Biochemist: The target is a serine hydrolase domain-containing protein from Bursaphelenchus, with this sequence: MSQNLGRKLKVLCLHGHHQNAARFREKTGGFRKALQSHAEFTFVDSPIQEGLEPPDGSSEETQTWFTTSPGKTYWRAEITGIYDGSFEKSVSFLDSYIKENGPFDGLLTFSQGAAFAHAILSQKKWDFKFIVYCCGFIAYNASTSINKDTITGLRTFHCINKDDKVIPNDLSEELATVFDSPKSVVKHYECGHCIPPIKLCKADFVEFFTEIRKEIQQRE

The starting minibinder is: MTEREKIIDELEEEVYKAMYRVQWDEDDLYSSDNSEDTKKKVKKAYDDLKDARYRLRRFLFFN

Here is the predicted structure of the unmutated complex.
Amino acid sequence: MSQNLGRKLKVLCLHGHHQNAARFREKTGGFRKALQSHAEFTFVDSPIQEGLEPPDGSSEETQTWFTTSPGKTYWRAEITGIYDGSFEKSVSFLDSYIKENGPFDGLLTFSQGAAFAHAILSQKKWDFKFIVYCCGFIAYNASTSINKDTITGLRTFHCINKDDKVIPNDLSEELATVFDSPKSVVKHYECGHCIPPIKLCKADFVEFFTEIRKEIQQRE
Amino acid sequence: MTEREKIIDELEEEVYKAMYRVQWDEDDLYSSDNSEDTKKKVKKAYDDLKDARYRLRRFLFFN
């Protein structure tokens, strides 16, 4: 019997670079099932199509939250292409989407989606109670400096996967340093570039979501 | 655009494609498909990414 923690959390999920909502939803099935008593997960496509074909030959459309400028190393995700409007387009899209489909209590974000979720905090448009950053990094071209005072009220969960071949762990550690605890959780998992398999992370997420649900229940 | 810049762009594109392959194949592996075929695809994707990164790093170091 689950605890009576009031309503489930409403979580908006932001996919990674060259993904889409349908694939992200499909590949997180076990995670969502195991946590279904705590949260409802909504998946959204970014508004920018990349045009890369999936490696398996499917006709699936792939998308991105913002584009990178030529000449920047992919390791730092340093982007000088903010002038092409891709970031602002995605911000405007997300604002409209949340107005139509929200409110949402927090975000579950992966890879470039996590970098996007961090970059948009400077907009100060949304009152998210938490953000999960999985395999995240700082996209320096997409944001101005964000000091610790700006972010100290936000609960964050950082998944840093030890075998991640795509986003070096030191970049995810750097992102985590932006948030000042006790409200920031940093966990290292034995997996690759993915949302951690539920068997590795279930207890951690149950604890995280339970604390947030208790806080919401006291205020509503 | 210079010839050096064109070569860097091509090498960076190969790194991005290899990263995408890793991400895609790992999605299968970690979402419940741990067959030997899937493990082989992931292993190859890791090797291809390592090779792509090496070629870019080598070019930048020597040019």

Structural biologist: The structures and binding outcomes here are all predictions, with no measurements behind them.

Biochemist: How does changing the binder's valine 15 to glutamate fare against the starting design?

Structural biologist: It is predicted to fare better, and becomes the working design. Val15, in the first helix, has no lasting contact, whereas glutamate forms a salt bridge with the target's Arg76. The binder's Trp24 also gains contacts with target Asp56 and Glu60, so the bridge need not be the explanation.

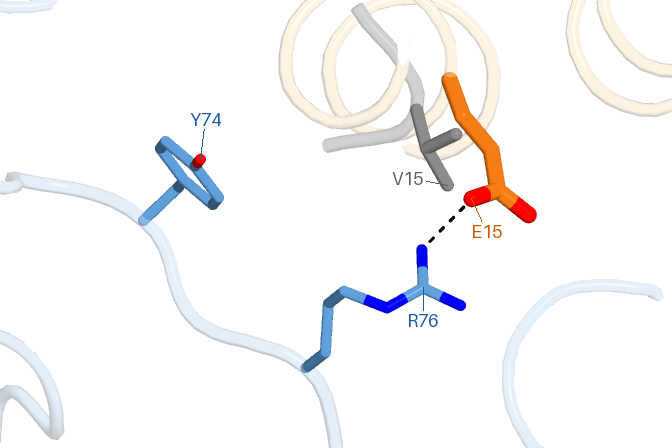
Valine 15 to glutamate near target Tyr74 and Arg76, with the old side chain gray, the new one orange and target residues blue. The close-ups each come from a single predicted structure, whose polar contacts are dashed; only those that persist from model to model count as bonds in the text.

Biochemist: What does serine 31 to glutamate do to complex formation?

Structural biologist: It is predicted to be strongly disfavoured, so Ser31 stays. This small first-helix residue rests against the target's Lys27. Glutamate might seem a natural partner for lysine, but the mutant yields no reliable bound arrangement. Its size or charge may be unwelcome, though there are no contacts to confirm that.

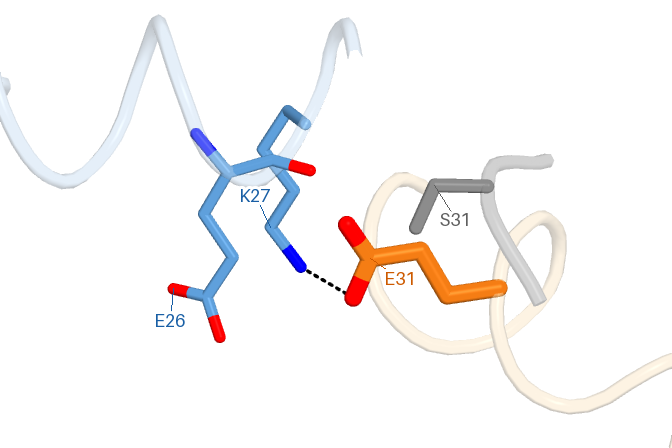
Serine 31 to glutamate, with target Glu26 and Lys27.

Biochemist: Before I order glutamate 26 to glutamine, does it hurt binding?

Structural biologist: Yes, predicted binding suffers, and we keep glutamate. The binder's Glu26 touches target Gly192 and hydrogen-bonds to the backbone of His193. Glutamine keeps the touch but loses the bond, and the binder's Tyr30 loses its packing against Gly192. A charged carboxylate is probably the better acceptor for that backbone.

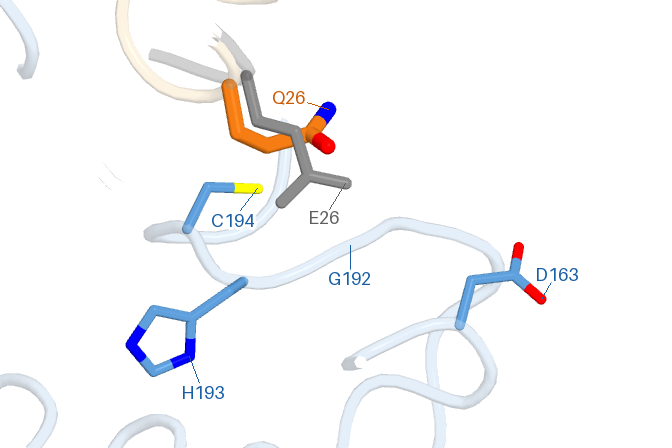
Glutamate 26 to glutamine, with target Asp163, Gly192, His193 and Cys194.

Biochemist: How does a mutant with tyrosine 16 to aspartate and tyrosine 46 to isoleucine compare?

Structural biologist: It is predicted to do better, and both mutations enter the working design. The binder's Tyr16 hydrogen-bonds to target His17 and His18 and leans on Tyr74. Aspartate gives up Tyr74 but still bonds to His18, a plausible partner for a short acid. In the second helix, Ile46 meets target Lys165 as tyrosine does, while binder Leu49 and Arg53 gain contacts with target Val166. Some contacts of binder Tyr20 and Trp24 disappear, and neither mutation can be credited alone.

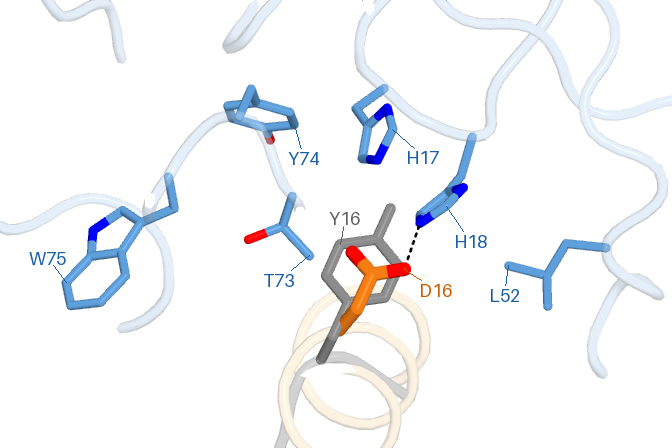
Tyrosine 16 to aspartate, with target His17, His18, Tyr74 and Trp75.

Biochemist: What is the forecast for the complex with tyrosine 30 to tryptophan?

Structural biologist: Its formation is predicted to be essentially unaffected, so tyrosine stays. Near the end of the first helix, Tyr30 lies against target Cys191, Gly192, Cys194 and Pro197, and hydrogen-bonds to the Gly192 backbone. Tryptophan loses Gly192 but covers the rest, and its broader ring may make up the difference.

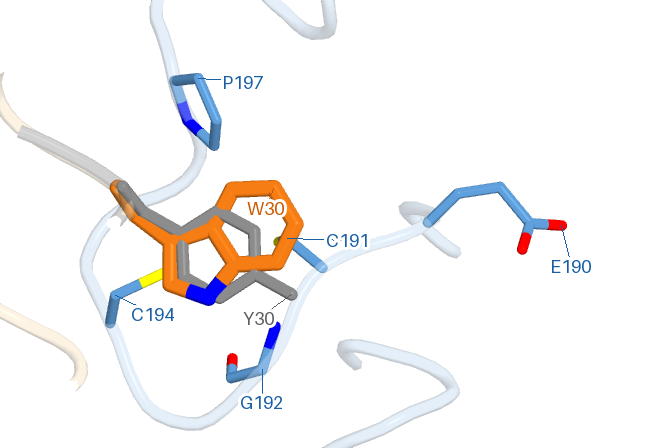
Tyrosine 30 to tryptophan, with target Cys191, Gly192, Cys194 and Pro197.

Biochemist: Would ordering valine 22 to lysine with tyrosine 30 to phenylalanine cost me any binding?

Structural biologist: Yes, a great deal in the prediction, and neither is kept. No convincing complex emerges. The binder's Val22 normally meets target Val166, so lysine would put a charge against a hydrophobic partner, while phenylalanine lacks the hydroxyl for bonding to target Gly192. Since tryptophan manages without that bond, I suspect the lysine, but this mutant cannot separate them.

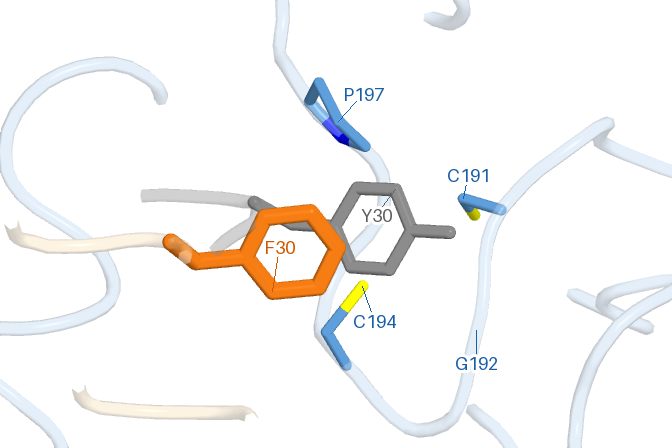
Tyrosine 30 to phenylalanine, with target Cys191, Gly192, Cys194 and Pro197.

Biochemist: How does aspartate 28 to phenylalanine, together with tyrosine 30 to histidine, fare?

Structural biologist: Far worse, by prediction, so both are dropped. The binder's Asp28 forms salt bridges with target Arg23 and Lys27, whereas phenylalanine finds no stable partner. The smaller, more polar His30 retains only Cys194 of the target patch. The binder's Asp27 also swaps its bridge from target Arg23 to Lys27. Lost charge pairing and lost ring coverage could both contribute.

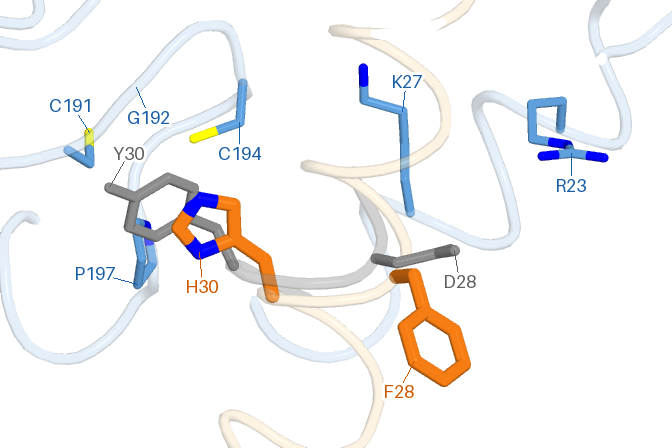
Aspartate 28 to phenylalanine and tyrosine 30 to histidine, with target Arg23, Lys27, Cys194 and Pro197.

Biochemist: And the effect of valine 22 to isoleucine on complex formation?

Structural biologist: It is predicted to be disfavoured, and valine remains. Isoleucine still touches target Val166, but the binder's Leu49 no longer does. The extra carbon may crowd a spot where both helices meet the target.

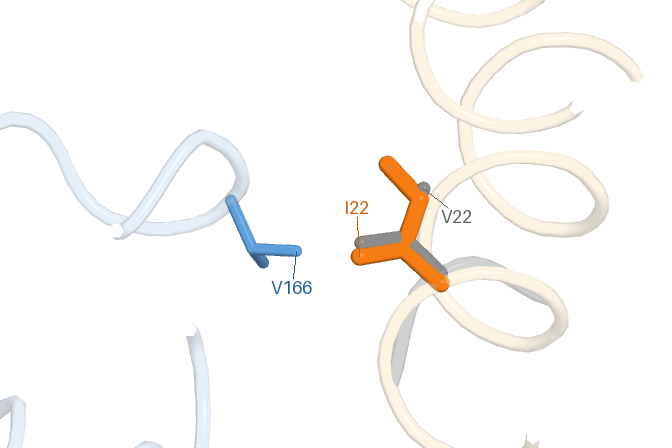
Valine 22 to isoleucine, with target Val166.

Biochemist: If aspartate 25 to tyrosine goes on the order sheet, does binding suffer?

Structural biologist: No, it is predicted to help, and Tyr25 joins the working design. Asp25, in the first helix, has no persistent partner. Tyrosine reaches Pro55 in a target loop, and the binder's Trp24 regains contact with target Glu60. Aromatic rings sit well against proline, which may explain the gain.

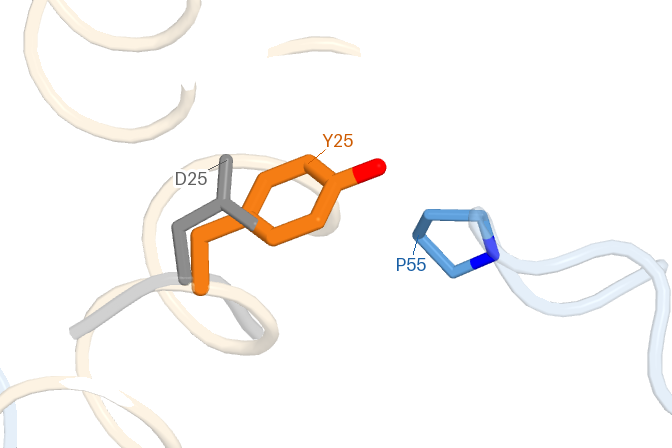
Aspartate 25 to tyrosine, with target Pro55.

Biochemist: How does aspartate 37 to glutamate compare with the working design?

Structural biologist: It is predicted to fare about equally, and is not adopted. Neither acid engages the target from this second-helix position, so a longer side chain with the same charge has little to alter.

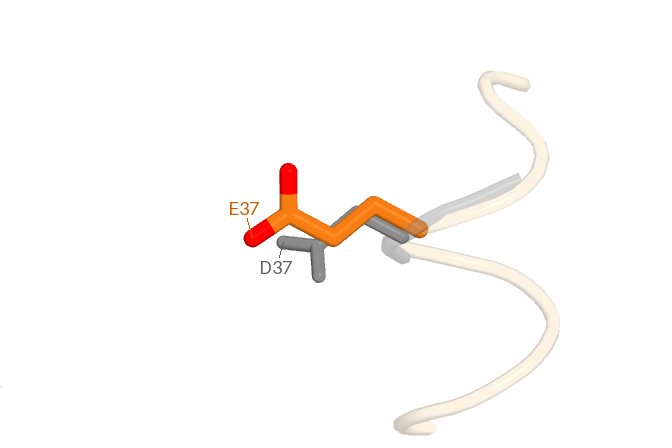
Aspartate 37 to glutamate, with no target residue close enough to draw.

Biochemist: What happens to the complex with glutamate 12 to asparagine plus tyrosine 30 to leucine?

Structural biologist: Its formation is predicted to be less favourable, so we keep neither. The binder's Glu12 only grazes target Arg76, while asparagine meets Gly71. Leu30 loses hold of the cysteine and proline patch altogether, and binder Gln23 and Trp24 shed contacts. Binder Ile8 and Leu60 now reach target Ile79, apparently without compensating. The missing ring is a plausible cause, though it is not isolated.

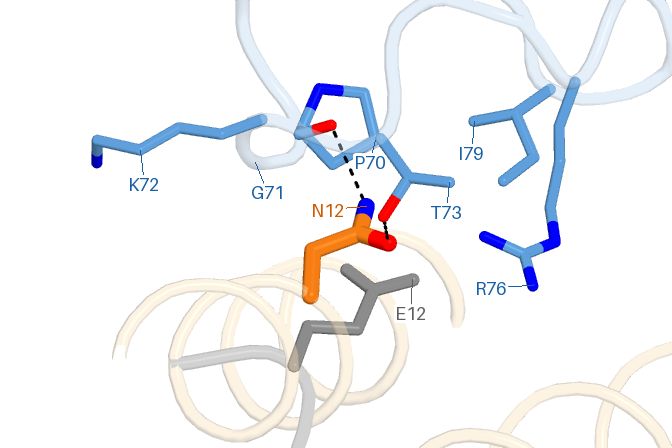
Glutamate 12 to asparagine, with target Pro70, Gly71, Arg76 and Ile79.

Biochemist: Before I order arginine 21 to tyrosine with glutamine 23 to glutamate, do they harm binding?

Structural biologist: Yes, modelled binding is weaker, and both are set aside. Tyr21 touches target Pro55, as arginine does. Glu23 stays among target Gln19, Phe110 and His193, but trades glutamine's hydrogen bond to the His17 backbone for one to Gln19, which the binder's Asp27 loses. An enclosed site may suit a neutral amide better than an acid, although either mutation could be responsible.

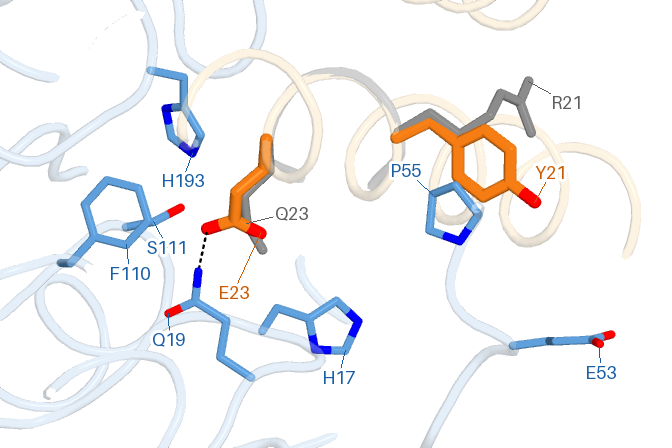
Arginine 21 to tyrosine and glutamine 23 to glutamate, with target His17, Gln19, Pro55, Phe110 and His193.

Biochemist: How does the mutant with aspartate 16 to alanine and aspartate 28 to threonine do?

Structural biologist: It is predicted to do much worse, and both aspartates stay. In the working design, Asp16 hydrogen-bonds to target His17 and His18, which alanine's methyl group cannot do. Thr28 hydrogen-bonds to target Arg23, but has no charge for the salt bridges with Arg23 and Lys27. Separate polar anchors weaken together, so their shares are unclear.

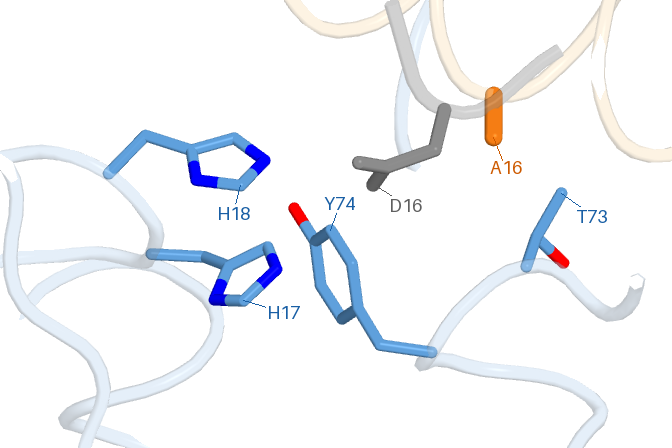
Aspartate 16 to alanine, with target His17, His18, Thr73 and Tyr74.

Biochemist: What do you expect for complex formation with methionine 19 to threonine and tryptophan 24 to methionine?

Structural biologist: It is predicted to be heavily disfavoured, and neither is carried forward. The binder's Met19 spans target Trp75 and Val166, but the shorter threonine reaches only Val166. Trp24 touches target Arg23, Pro54, Pro55, Asp56 and Glu60, whereas methionine keeps just Pro55 and Asp56. Binder Tyr25 also leaves Pro55, and Asp16 comes near the like charge of target Glu50. The smaller side chains together seem to unsettle the fit.

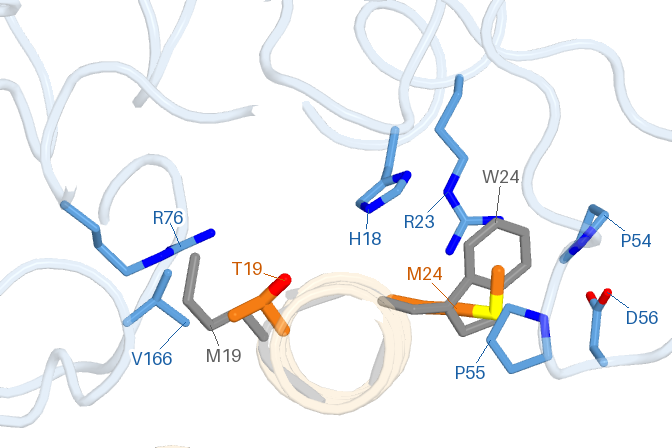
Methionine 19 to threonine and tryptophan 24 to methionine, with target Arg23, Pro54, Pro55, Asp56 and Val166.

Biochemist: Is there a binding penalty if I order isoleucine 8 to leucine with tyrosine 30 to tryptophan?

Structural biologist: No, the prediction is essentially neutral, and the working design stands. Neither side chain at binder position 8 settles against the target. Trp30 again covers target Cys191, Cys194 and Pro197, and binder Glu26 adds contact with target His193. This agrees with a large ring being acceptable at position 30.

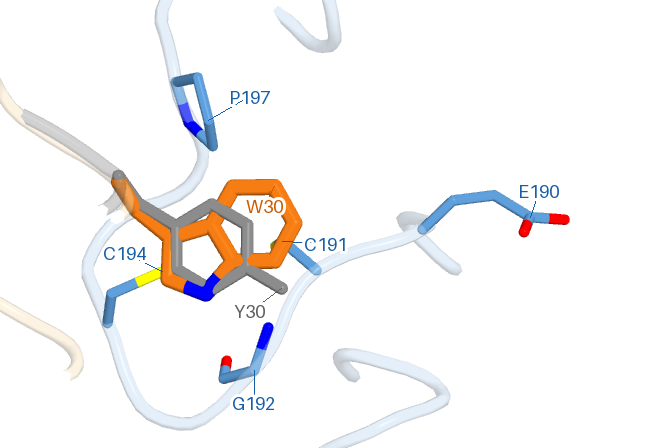
Tyrosine 30 to tryptophan, with target Glu190, Cys191, Gly192, Cys194 and Pro197.

Biochemist: How does glutamate 15 back to valine fare?

Structural biologist: About equally, by prediction, so Glu15 stays. By now it only brushes target Trp75, and valine only brushes Arg76. The early salt bridge is absent from the working design, suggesting that a mutation's value depends on the residues around it.

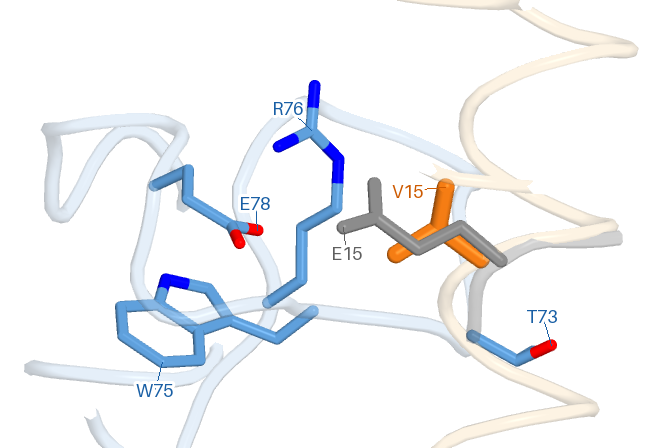
Glutamate 15 to valine, with target Thr73, Trp75, Arg76 and Glu78.

Biochemist: Which design comes out best overall?

Structural biologist: The one carrying Glu15, Asp16, Tyr25 and Ile46. It is predicted to bind far better than the start, with a confidently modelled interface. Its sequence is: MTEREKIIDELEEEEDKAMYRVQWYEDDLYSSDNSEDTKKKVKKAIDDLKDARYRLRRFLFFN

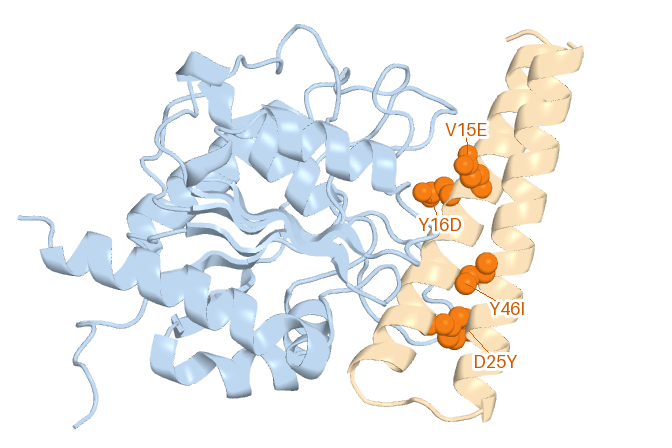
The final complex, with the target pale blue, the binder pale orange and side chains that differ from the start as orange spheres.

Biochemist: What does this target want from a binder?

Structural biologist: The predictions favour an interface carried mainly by the first helix. Binder Tyr20, Trp24 and Tyr25 offer aromatic rings to the target loop around Pro55, and tyrosine or tryptophan at position 30 covers the patch around Cys194 and Pro197. Binder Met19, Val22 and Leu49 give hydrophobic contact with target Val166, while Ile46 and Arg53 add second-helix support at target Lys165.

For polar contacts, they favour binder Asp16 at target His17 and His18, a neutral Gln23 by the His17 backbone, Glu26 at the His193 backbone, and Asp27 and Asp28 facing target Arg23 and Lys27. Binder positions 8, 15 and 37 tolerate the swaps tried in the later designs.

The predictions argue most directly against glutamate at binder position 31, glutamine at 26 and isoleucine at 22. With less certainty, because those mutations come in pairs, they also discourage charge at 22 or 23, smaller side chains at 19, 24 or 30, alanine at 16, and removing the acid at 28.